# Reshaping a minibinder against a PknH-like domain

A phenylalanine on a loop of the target lies against two helices of the starting binder at once. The target is a PknH-like extracellular domain-containing protein from an unclassified Frigoribacterium, and the binder is a 63-residue miniprotein. Nothing here is measured experimentally: both the structures and the binding effects are computational predictions.

Target sequence: MSIPTDCTDIVDAATYAATMGDAPLNDPAYFGRPMGAVTPTAPPADADLRDVVAAGDRLRCGWADVRADITGLFANVGTVDAETAAAYPAWLAEKREPTSVFWLDGVVYDCSEAYGGTLCQYVTTDPMYGVDMADTVLVRDDVVVTVTQRNVPTDDLMGSIVTRLWG

Starting binder: METKEEIKEKLRKAARKLKKPSRGTIYNIVYFYFTGGPISSKERKMAKEIAEELAEEFEEENQ

Co-folded model of the target and the binder:
């Protein structure tokens, strides 16, 4: 298993061209925190499991153009300890909040075995924007992969990422 | 971390560059600022407040 240090390597070139296309990657004009290859940090003292997962990030990728209404693709890869990996899927199901989208509540993650780990996903139509939205989380070994898709094709992007990470 | 008001001012300036941004566009600007993956409960609360307040400001200006 190997986590890339460049977001352009997170999937194969054909998948990148079909899914990300020419969307701006990690544009520093838009993001308020470090993107790309990052070093895990200590979680805050009162961290919940989502905070713990975020603190473990090693690669943060955002393909977003703020001028393109209601479009965004985010992929994050990080590492967590065994206790967090074991607890995170149930926590998502109990919390019922998207990992990043702040205007949705009460989402229902379906969790199942896939890609050699536990895959949790919700798919919905965003009531604010009327577009397709998905939030997909894979927990495999000590690795957490989070993909958020807004008005972007919902093809099997997670499978392409898994192929790059585990090969 | 910057204060809520410091962040809000940065995002107000960004929104003004887009000329009459919709409510959805303002929410995108705020969302992209705070995200790049999972966000904390504190960040979620702050992002929601900033987005609501900025959207109201720009809606009043468009009247």
């Amino acid at each position: 298993m190997s986590i890339p240090t460049d977001c352009t390597d997170i999937v194969d070139a054909a998948t990148y061209a079909a899914t990300m296309g020419d969307a701006p990657l990690n544009d520093p004009a838009y993001f308020g925190r470090p993107m790309g290859a990052v070093t895990p940090t200590a979680p805050p003292a009162d961290a919940d499991l989502r905070d713990v997962v975020a603190a473990g990030d090693r690669l943060r990728c955002g393909w977003a153009d703020v001028r393109a209404d209601i479009t965004g693709l985010f992929a994050n890869v990080g590492t967590v300890d065994a206790e967090t990996a074991a607890a995170y899927p149930a926590w998502l199901a109990e919390k019922r909040e998207p990992t990043s989208v702040f205007w949705l509540d009460g989402v229902v993650y379906d969790c199942s075995e896939a890609y050699g780990g536990t895959l949790c996903q919700y798919v919905t139509t965003d009531p604010m924007y009327g577009v397709d939205m998905a939030d997909t989380v894979l927990v495999r070994d000590d690795v957490v992969v989070t993909v958020t898709q807004r008005n972007v094709p919902t093809d099997d992007l997670m499978g392409s990422i898994v192929t790059r990470l585990w090969g | 971390m910057e204060t809520k008001e410091e962040i809000k001012e940065k995002l107000r300036k960004a929104a003004r560059k887009l000329k009459k941004p919709s409510r959805g566009t303002i929410y995108n600007i705020v969302y992209f600022y705070f995200t790049g993956g999972p966000i904390s409960s504190k960040e979620r609360k702050m992002a929601k407040e900033i987005a609501e307040e900025l959207a109201e400001e720009f809606e009043e200006e468009n009247q």

That phenylalanine, target F102, touches binder Y27 and V30 on helix 2 and R44, A47, K48 and A51 on helix 3. Helix 2 also meets target V66, F74 and R150. Each variant is compared with the parent, the best design up to that point. Residues belong to the binder unless marked as the target's.

## L18→V/N28→E

L18, in a loop, rests on target V66, while N28 on helix 2 hydrogen-bonds to target R150. Predicted binding is essentially unchanged, so the parent stays. V18 keeps the same partner, and E28 forms a salt bridge with target R150. The binder shifts, however, and R44 loses contacts, which may offset the gain.

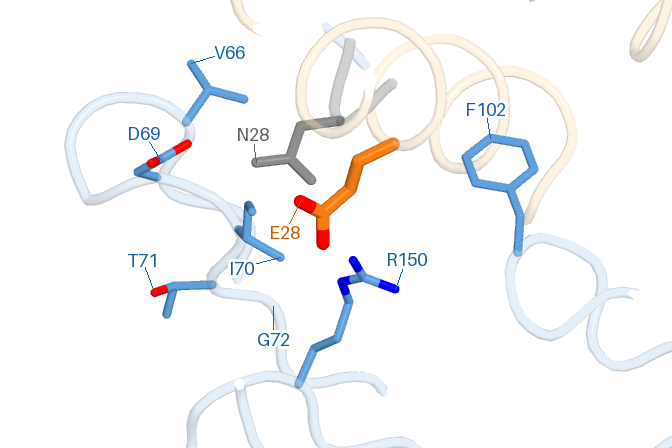
N28→E near target I70 and R150, with the old side chain gray, the new one orange and target residues blue. Dashes in these pictures mark polar contacts in a single prediction; the text goes by what most predictions agree on, which may be fewer bonds.

## L18→F/F34→M/A51→L

L18 touches target V66, A51 touches target F102, and F34 on helix 2 has no steady partner. The changes are predicted to impair binding and are dropped. No reliable bound arrangement emerges, so crowding by the larger F18 or L51 is only a guess.

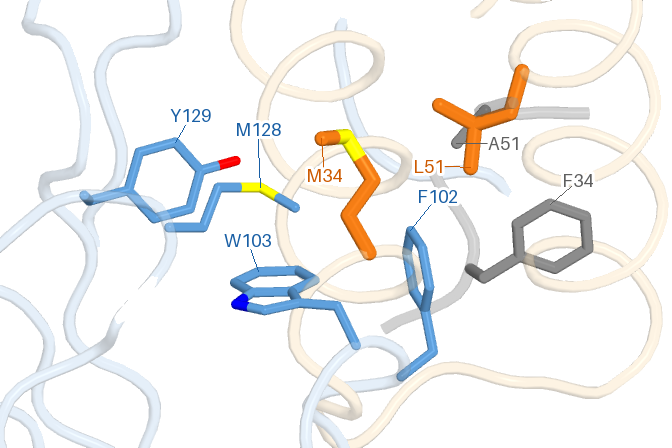
F34→M/A51→L laid onto the parent's pose, with target F102, W103, M128 and Y129.

## Y31→W/G37→S/I39→M

Y31 sits among target F74, S100, V101, W103 and R150. In the following loop, G37 grazes the target, and I39 contacts target R50 and S100. Computed binding goes up, and this variant becomes the parent.

W31 adds packing against target G72 and F102 and a hydrogen bond to the target S100 backbone. S37 hydrogen-bonds to target R33, while M39 pairs backbones with target T99 and touches target F102. The larger indole ring plausibly fills its pocket better, although any of the three changes could contribute.

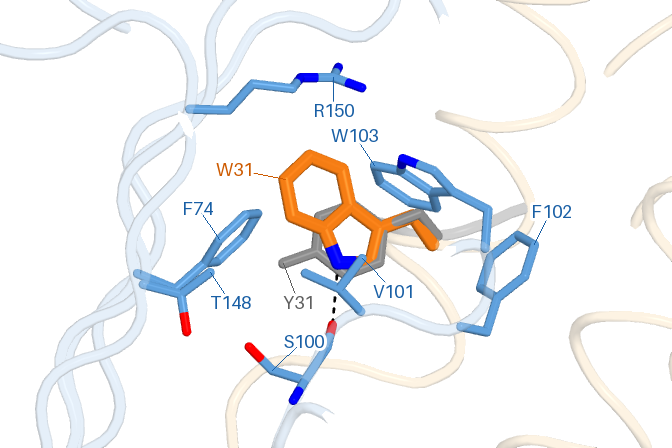
Y31→W among target F74, S100, F102, W103 and R150.

## F34→Y/E43→N

The F34 backbone now hydrogen-bonds to target R33. E43 on helix 3 forms a salt bridge with the same arginine, despite lying near target D51. Predicted binding is probably weaker, and the parent is kept. Neither replacement holds a steady contact, suggesting a looser grip on target R33.

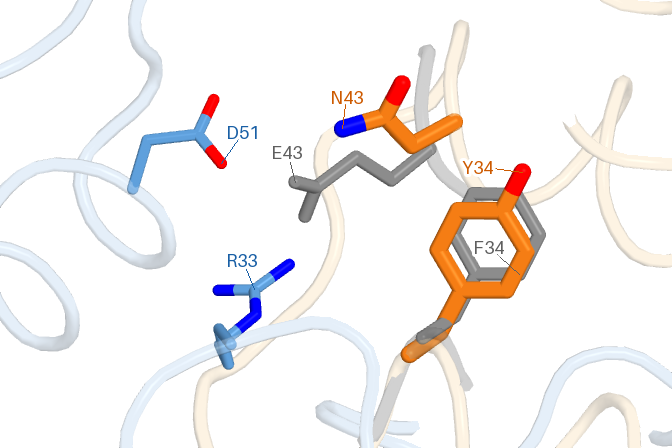
F34→Y/E43→N with target R33 and D51.

## F32→N/S41→T/R44→K

F32 lies on a largely nonpolar patch including target Y30, A64, V66 and F74. On helix 3, S41 hydrogen-bonds to target D48 and E97, and R44 forms salt bridges with target E97 and D105. This variant is predicted to bind worse and is set aside. N32 reaches only target A64 and F74, T41 loses its hydrogen bonds, and K44 keeps the bridge to target D105 but not E97. A small polar amide probably covers the nonpolar patch poorly.

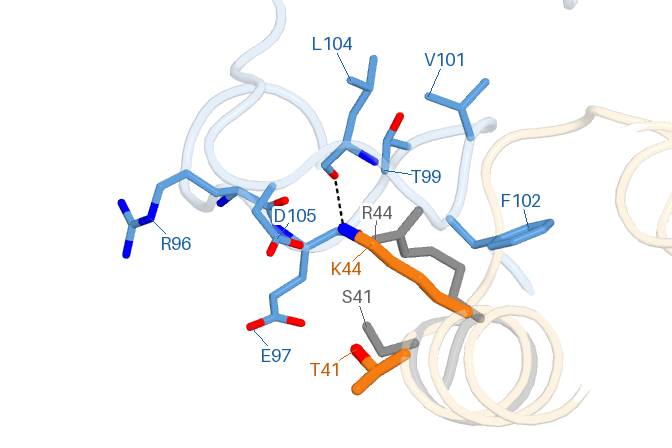
S41→T/R44→K near target E97, F102 and D105.

## F34→L/E43→P

Both original residues engage target R33, F34 through its backbone and E43 through its charge. Computed binding goes down sharply, leaving the parent in place. The binder cannot be placed with confidence. Proline, which lacks a backbone NH, may disturb helix 3 as well as removing the salt bridge.

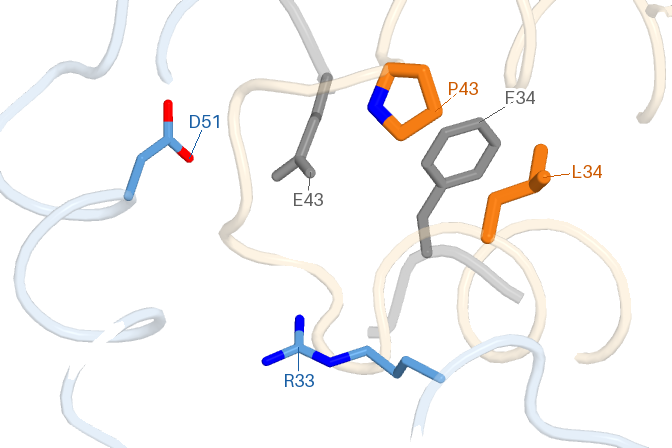
F34→L/E43→P with target R33 and D51.

## V30→P/Y33→N/E43→N

V30 touches target F102, Y33 on helix 2 pairs backbones with target Y30 and G32, and E43 bridges to target R33. Predicted binding is greatly reduced, and the changes are discarded. There is no dependable complex to inspect, but a proline within helix 2 could distort the main binding surface.

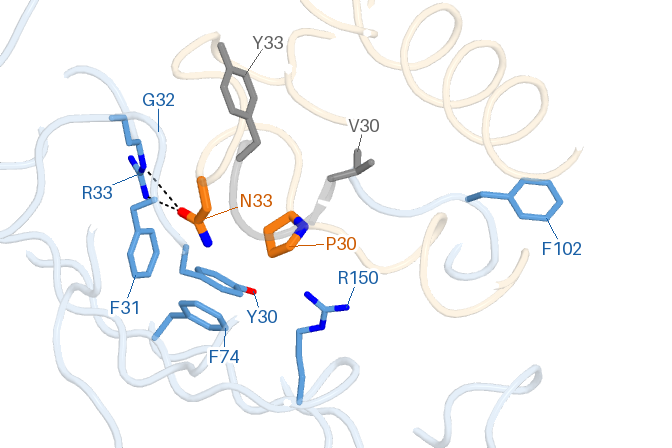
V30→P/Y33→N with target Y30, G32 and F102.

## F32→M/Y33→F

F32 covers the patch around target V66, beside the backbone bonds of Y33. Predicted binding is about the same, so the parent stands. M32 still covers target Y30, A64 and V66, and F33 preserves the backbone bonds. The tyrosine hydroxyl appears dispensable, and methionine seems an adequate nonpolar substitute.

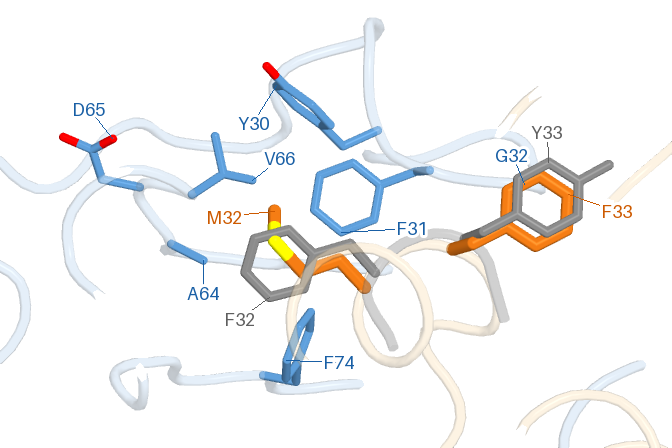
F32→M/Y33→F beside target Y30, G32, A64 and V66.

## V30→L/S37→D/K48→F

V30 rests on target F102, S37 hydrogen-bonds to target R33, and K48 forms a salt bridge with target D105. Together the changes are predicted to impair binding severely, and none is kept. The binder moves, all three positions lose steady contact, and W31 loses its bond to target S100. The cost may therefore be spread across the interface.

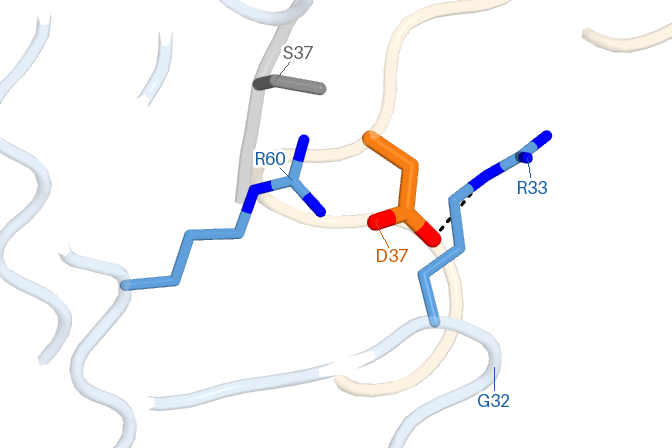
S37→D near target G32, R33 and R60, with the parent laid onto the variant's pose.

## K42→Y/K48→A

These helix 3 lysines pair with target D46 and D105, respectively. Predicted binding is weaker, so both lysines stay. Y42 finds no lasting partner, while A48 touches target F102. Losing charge pairing with these acidic residues is a plausible cause.

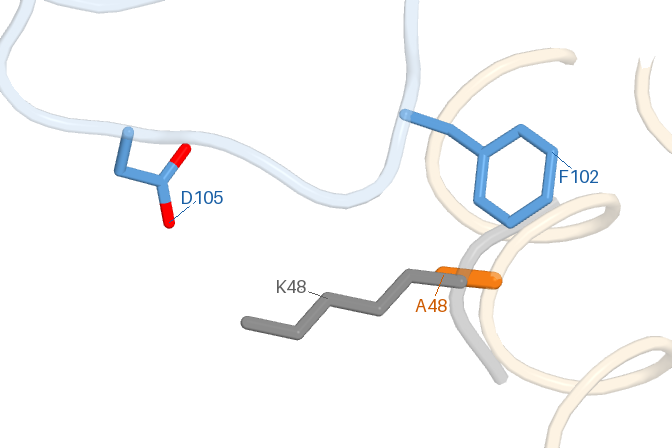
K48→A beside target F102 and D105.

## G24→K/Y33→V/R44→S

G24 on helix 2 skims target D69, M128 and Y129, and Y33 bonds to target Y30 and G32. R44 bridges to target E97 and D105 while lying near the positive target R50. The variant is predicted to bind far worse and is dropped. Its placement is too uncertain to reveal why, though lysine may not fit where glycine sits, and valine is a poor helix former.

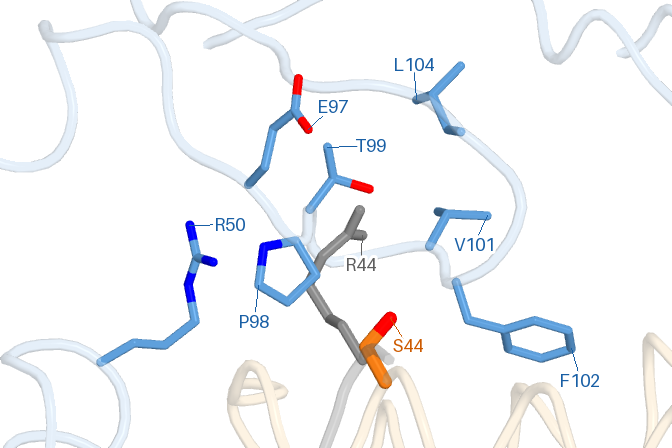
R44→S with target R50, E97, T99 and F102.

## N28→R/W31→F/K48→Y

N28 hydrogen-bonds to target D69 and R150, W31 fills the pocket by target F74 and W103, and K48 pairs with target D105. Computed binding goes down steeply, and the parent remains. No trustworthy pose is found. Possible costs include a positive charge beside target R150, a smaller ring in the pocket and a missing salt bridge.

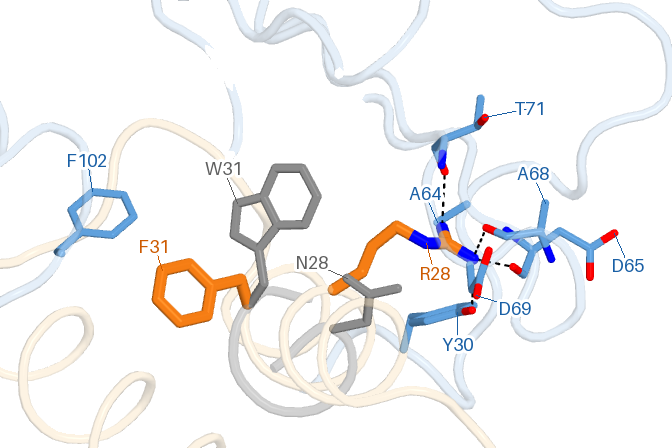
N28→R/W31→F with target A68, D69, T71 and F102.

## N28→Q/R44→S

N28 touches target V66 and bonds to target D69 and R150. R44 holds target E97, F102 and D105, close to the like charge of target R50. Predicted binding is improved, making this the new parent.

The binder resettles, with Q28 against target I70 and bonded to the target T71 backbone. S44 touches target P98 and bonds to the target T99 backbone, while W31 gains target T148 but loses its bond to target S100. Glutamine's longer reach and relief of repulsion at position 44 may both help. R44→S also appears in the much weaker G24→K/Y33→V/R44→S prediction, a reminder that a combined result cannot judge each change.

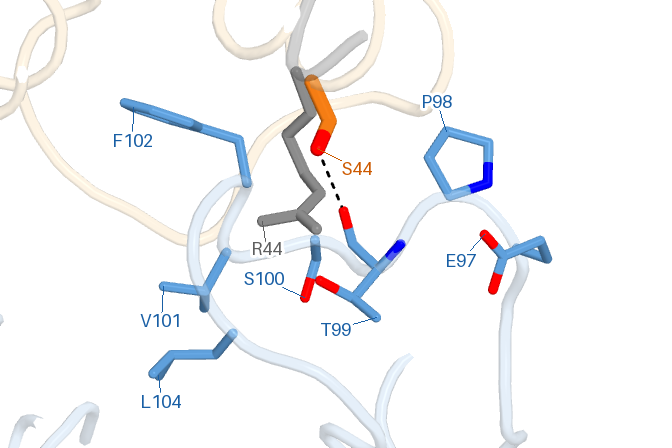
R44→S beside target E97, P98, T99 and F102.

## L18→M/T35→G

L18 touches target V66, and T35, just past helix 2, lies against target F31, R33, M35 and F74. The pair is predicted to improve binding and is carried forward. M18 spans target V66 and R67, G35 makes only glancing contact, and Q28 gains a hydrogen bond to target R150. Methionine's reach may help, or glycine may let the loop settle more comfortably.

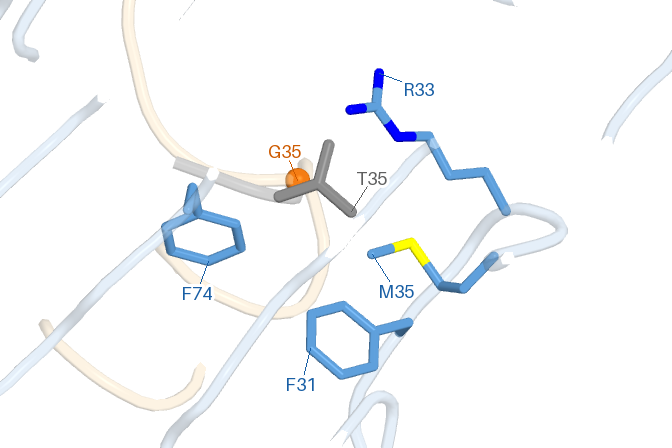
T35→G among target F31, R33, M35 and F74.

## Q28→R/M39→Y

Q28 now hydrogen-bonds to target A68, T71, Y129 and R150. M39 pairs backbones with target S100 and touches target F102. Predicted binding is far weaker, and neither change survives. R28 finds backbone partners but brings its charge close to target R150, while Y39 loses the backbone pairing. Repulsion would fit both variants carrying R28, though neither isolates it.

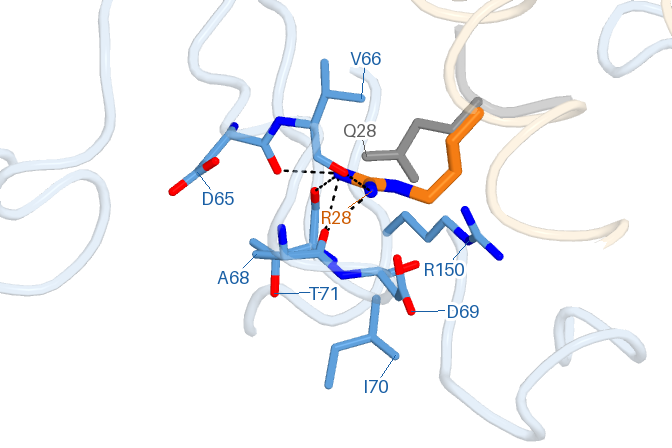
Q28→R near target V66, D69, T71 and R150.

## T25→S/Y27→G/P38→L

On helix 2, T25 bonds to target D69 and Y27 nestles against target F102, W103 and M128. P38 in the loop contacts target R50 and L92. Computed binding goes down markedly, so the parent is retained. S25 and G27 scarcely reach the target, and L38 meets target A54 and N76 in a shifted pose. Replacing an aromatic ring with glycine likely costs both packing and helix stability.

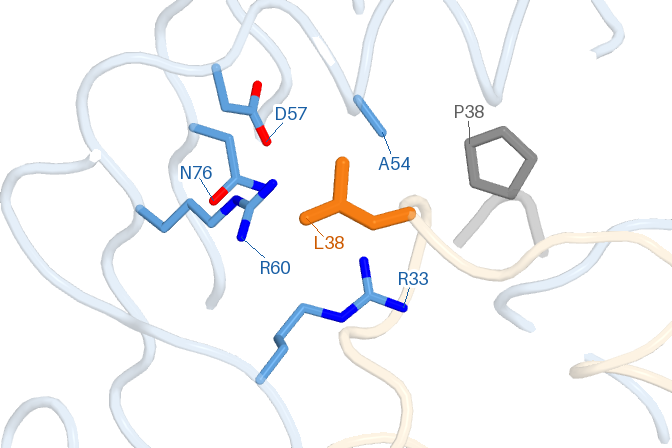
P38→L near target A54 and N76, with the parent laid onto the variant's pose.

## T25→Y/Y27→W/S40→R

T25 bonds to target D69, Y27 lies by target F102 and W103, and loop residue S40 touches target R50 and bonds to target D51. This combination is predicted to bind much worse and is discarded. Y25 trades its hydrogen bond for contact with target V66, which M18 and I29 lose. W27 no longer touches target W103, and R40 approaches the positive target R96. Crowding and repulsion may both contribute.

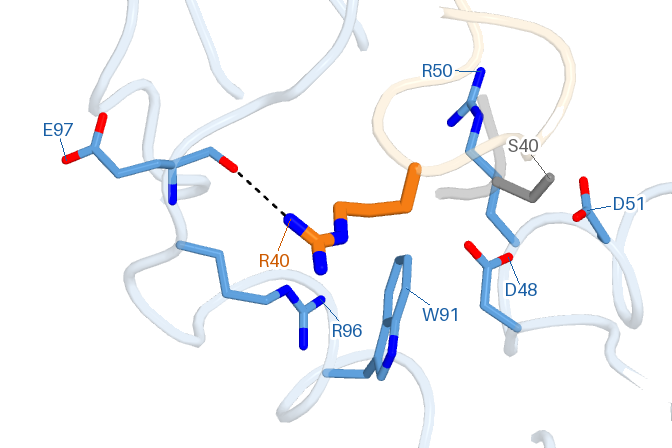
S40→R with target R50, D51, W91 and R96.

## F32→L/G35→F

F32 covers target A64, V66 and F74, while G35 only brushes target R33, F74 and N76. Predicted binding is reduced, and the parent stays. Both new side chains touch more of the target, with L32 adding target Y30 and F31 and F35 reaching target M35 and R60. The contacts do not explain this result.

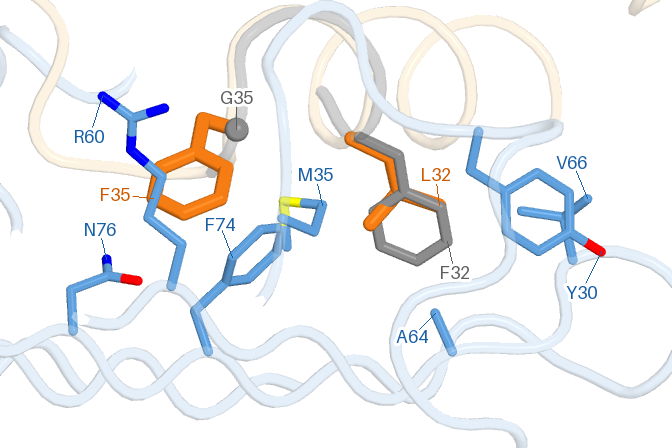
F32→L/G35→F among target Y30, M35, R60, V66 and F74.

## Y33→L/K48→R

Y33 makes its backbone bonds and leans on target F31 and G32, while K48 touches target F102. These changes are predicted to impair binding and are not adopted. L33 keeps the bonds but loses target F31, and R48 gains a salt bridge with target D105. Lost ring packing, along with the loss of Q28's bond to target R150, may outweigh that gain.

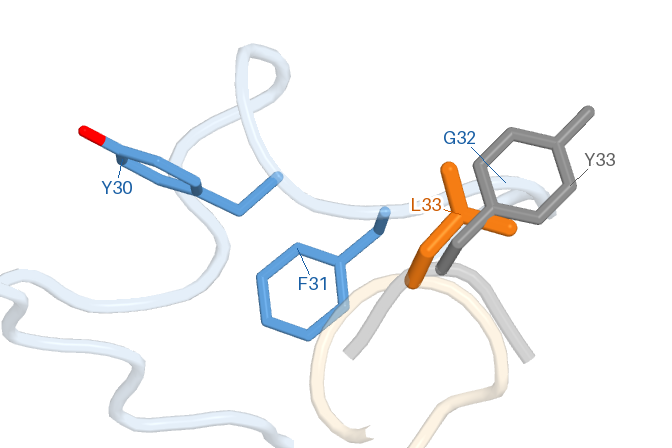
Y33→L beside target Y30, F31 and G32.

## The resulting binder

The best design carries L18→M/N28→Q/Y31→W/T35→G/G37→S/I39→M/R44→S. Its predicted binding is far stronger than that of the starting binder, and its interface is modelled with confidence.

Final binder: METKEEIKEKLRKAARKMKKPSRGTIYQIVWFYFGGSPMSSKESKMAKEIAEELAEEFEEENQ

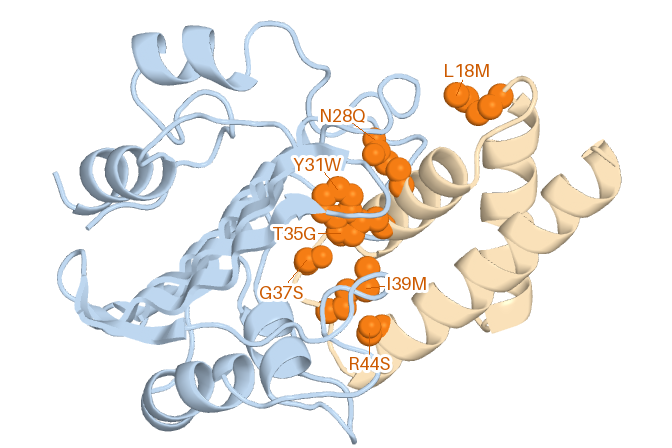
The final complex, with the target pale blue, the binder pale orange and side chains that differ from the start as orange spheres.

## What this target wants from a binder

The predictions favor an intact helix 2 with an aromatic face: Y27 against target F102 and W103, W31 among target F74, W103 and R150, and F32 over target A64 and V66. Position 33 supplies backbone bonds and appears to prefer a ring. Methionine at 32 with phenylalanine at 33 is tolerated. Compact V30, A47 and A51 help enclose target F102, and M18 extends the packing to target R67.

Around this core, the predictions favor modest, neutral side chains: glutamine at 28 for the target backbone and target R150, threonine at 25 for target D69, and serine at 37, 40 and 44. The connecting loop does best with G35, P38 and M39, followed by K42 to pair with target D46.

They disfavor new prolines in the helices, glycine at 27, a small polar residue at 32, bulk at 35, and arginine at 28 or 40 beside the target's own arginines. Because every variant combines changes, these preferences for single positions remain inferences.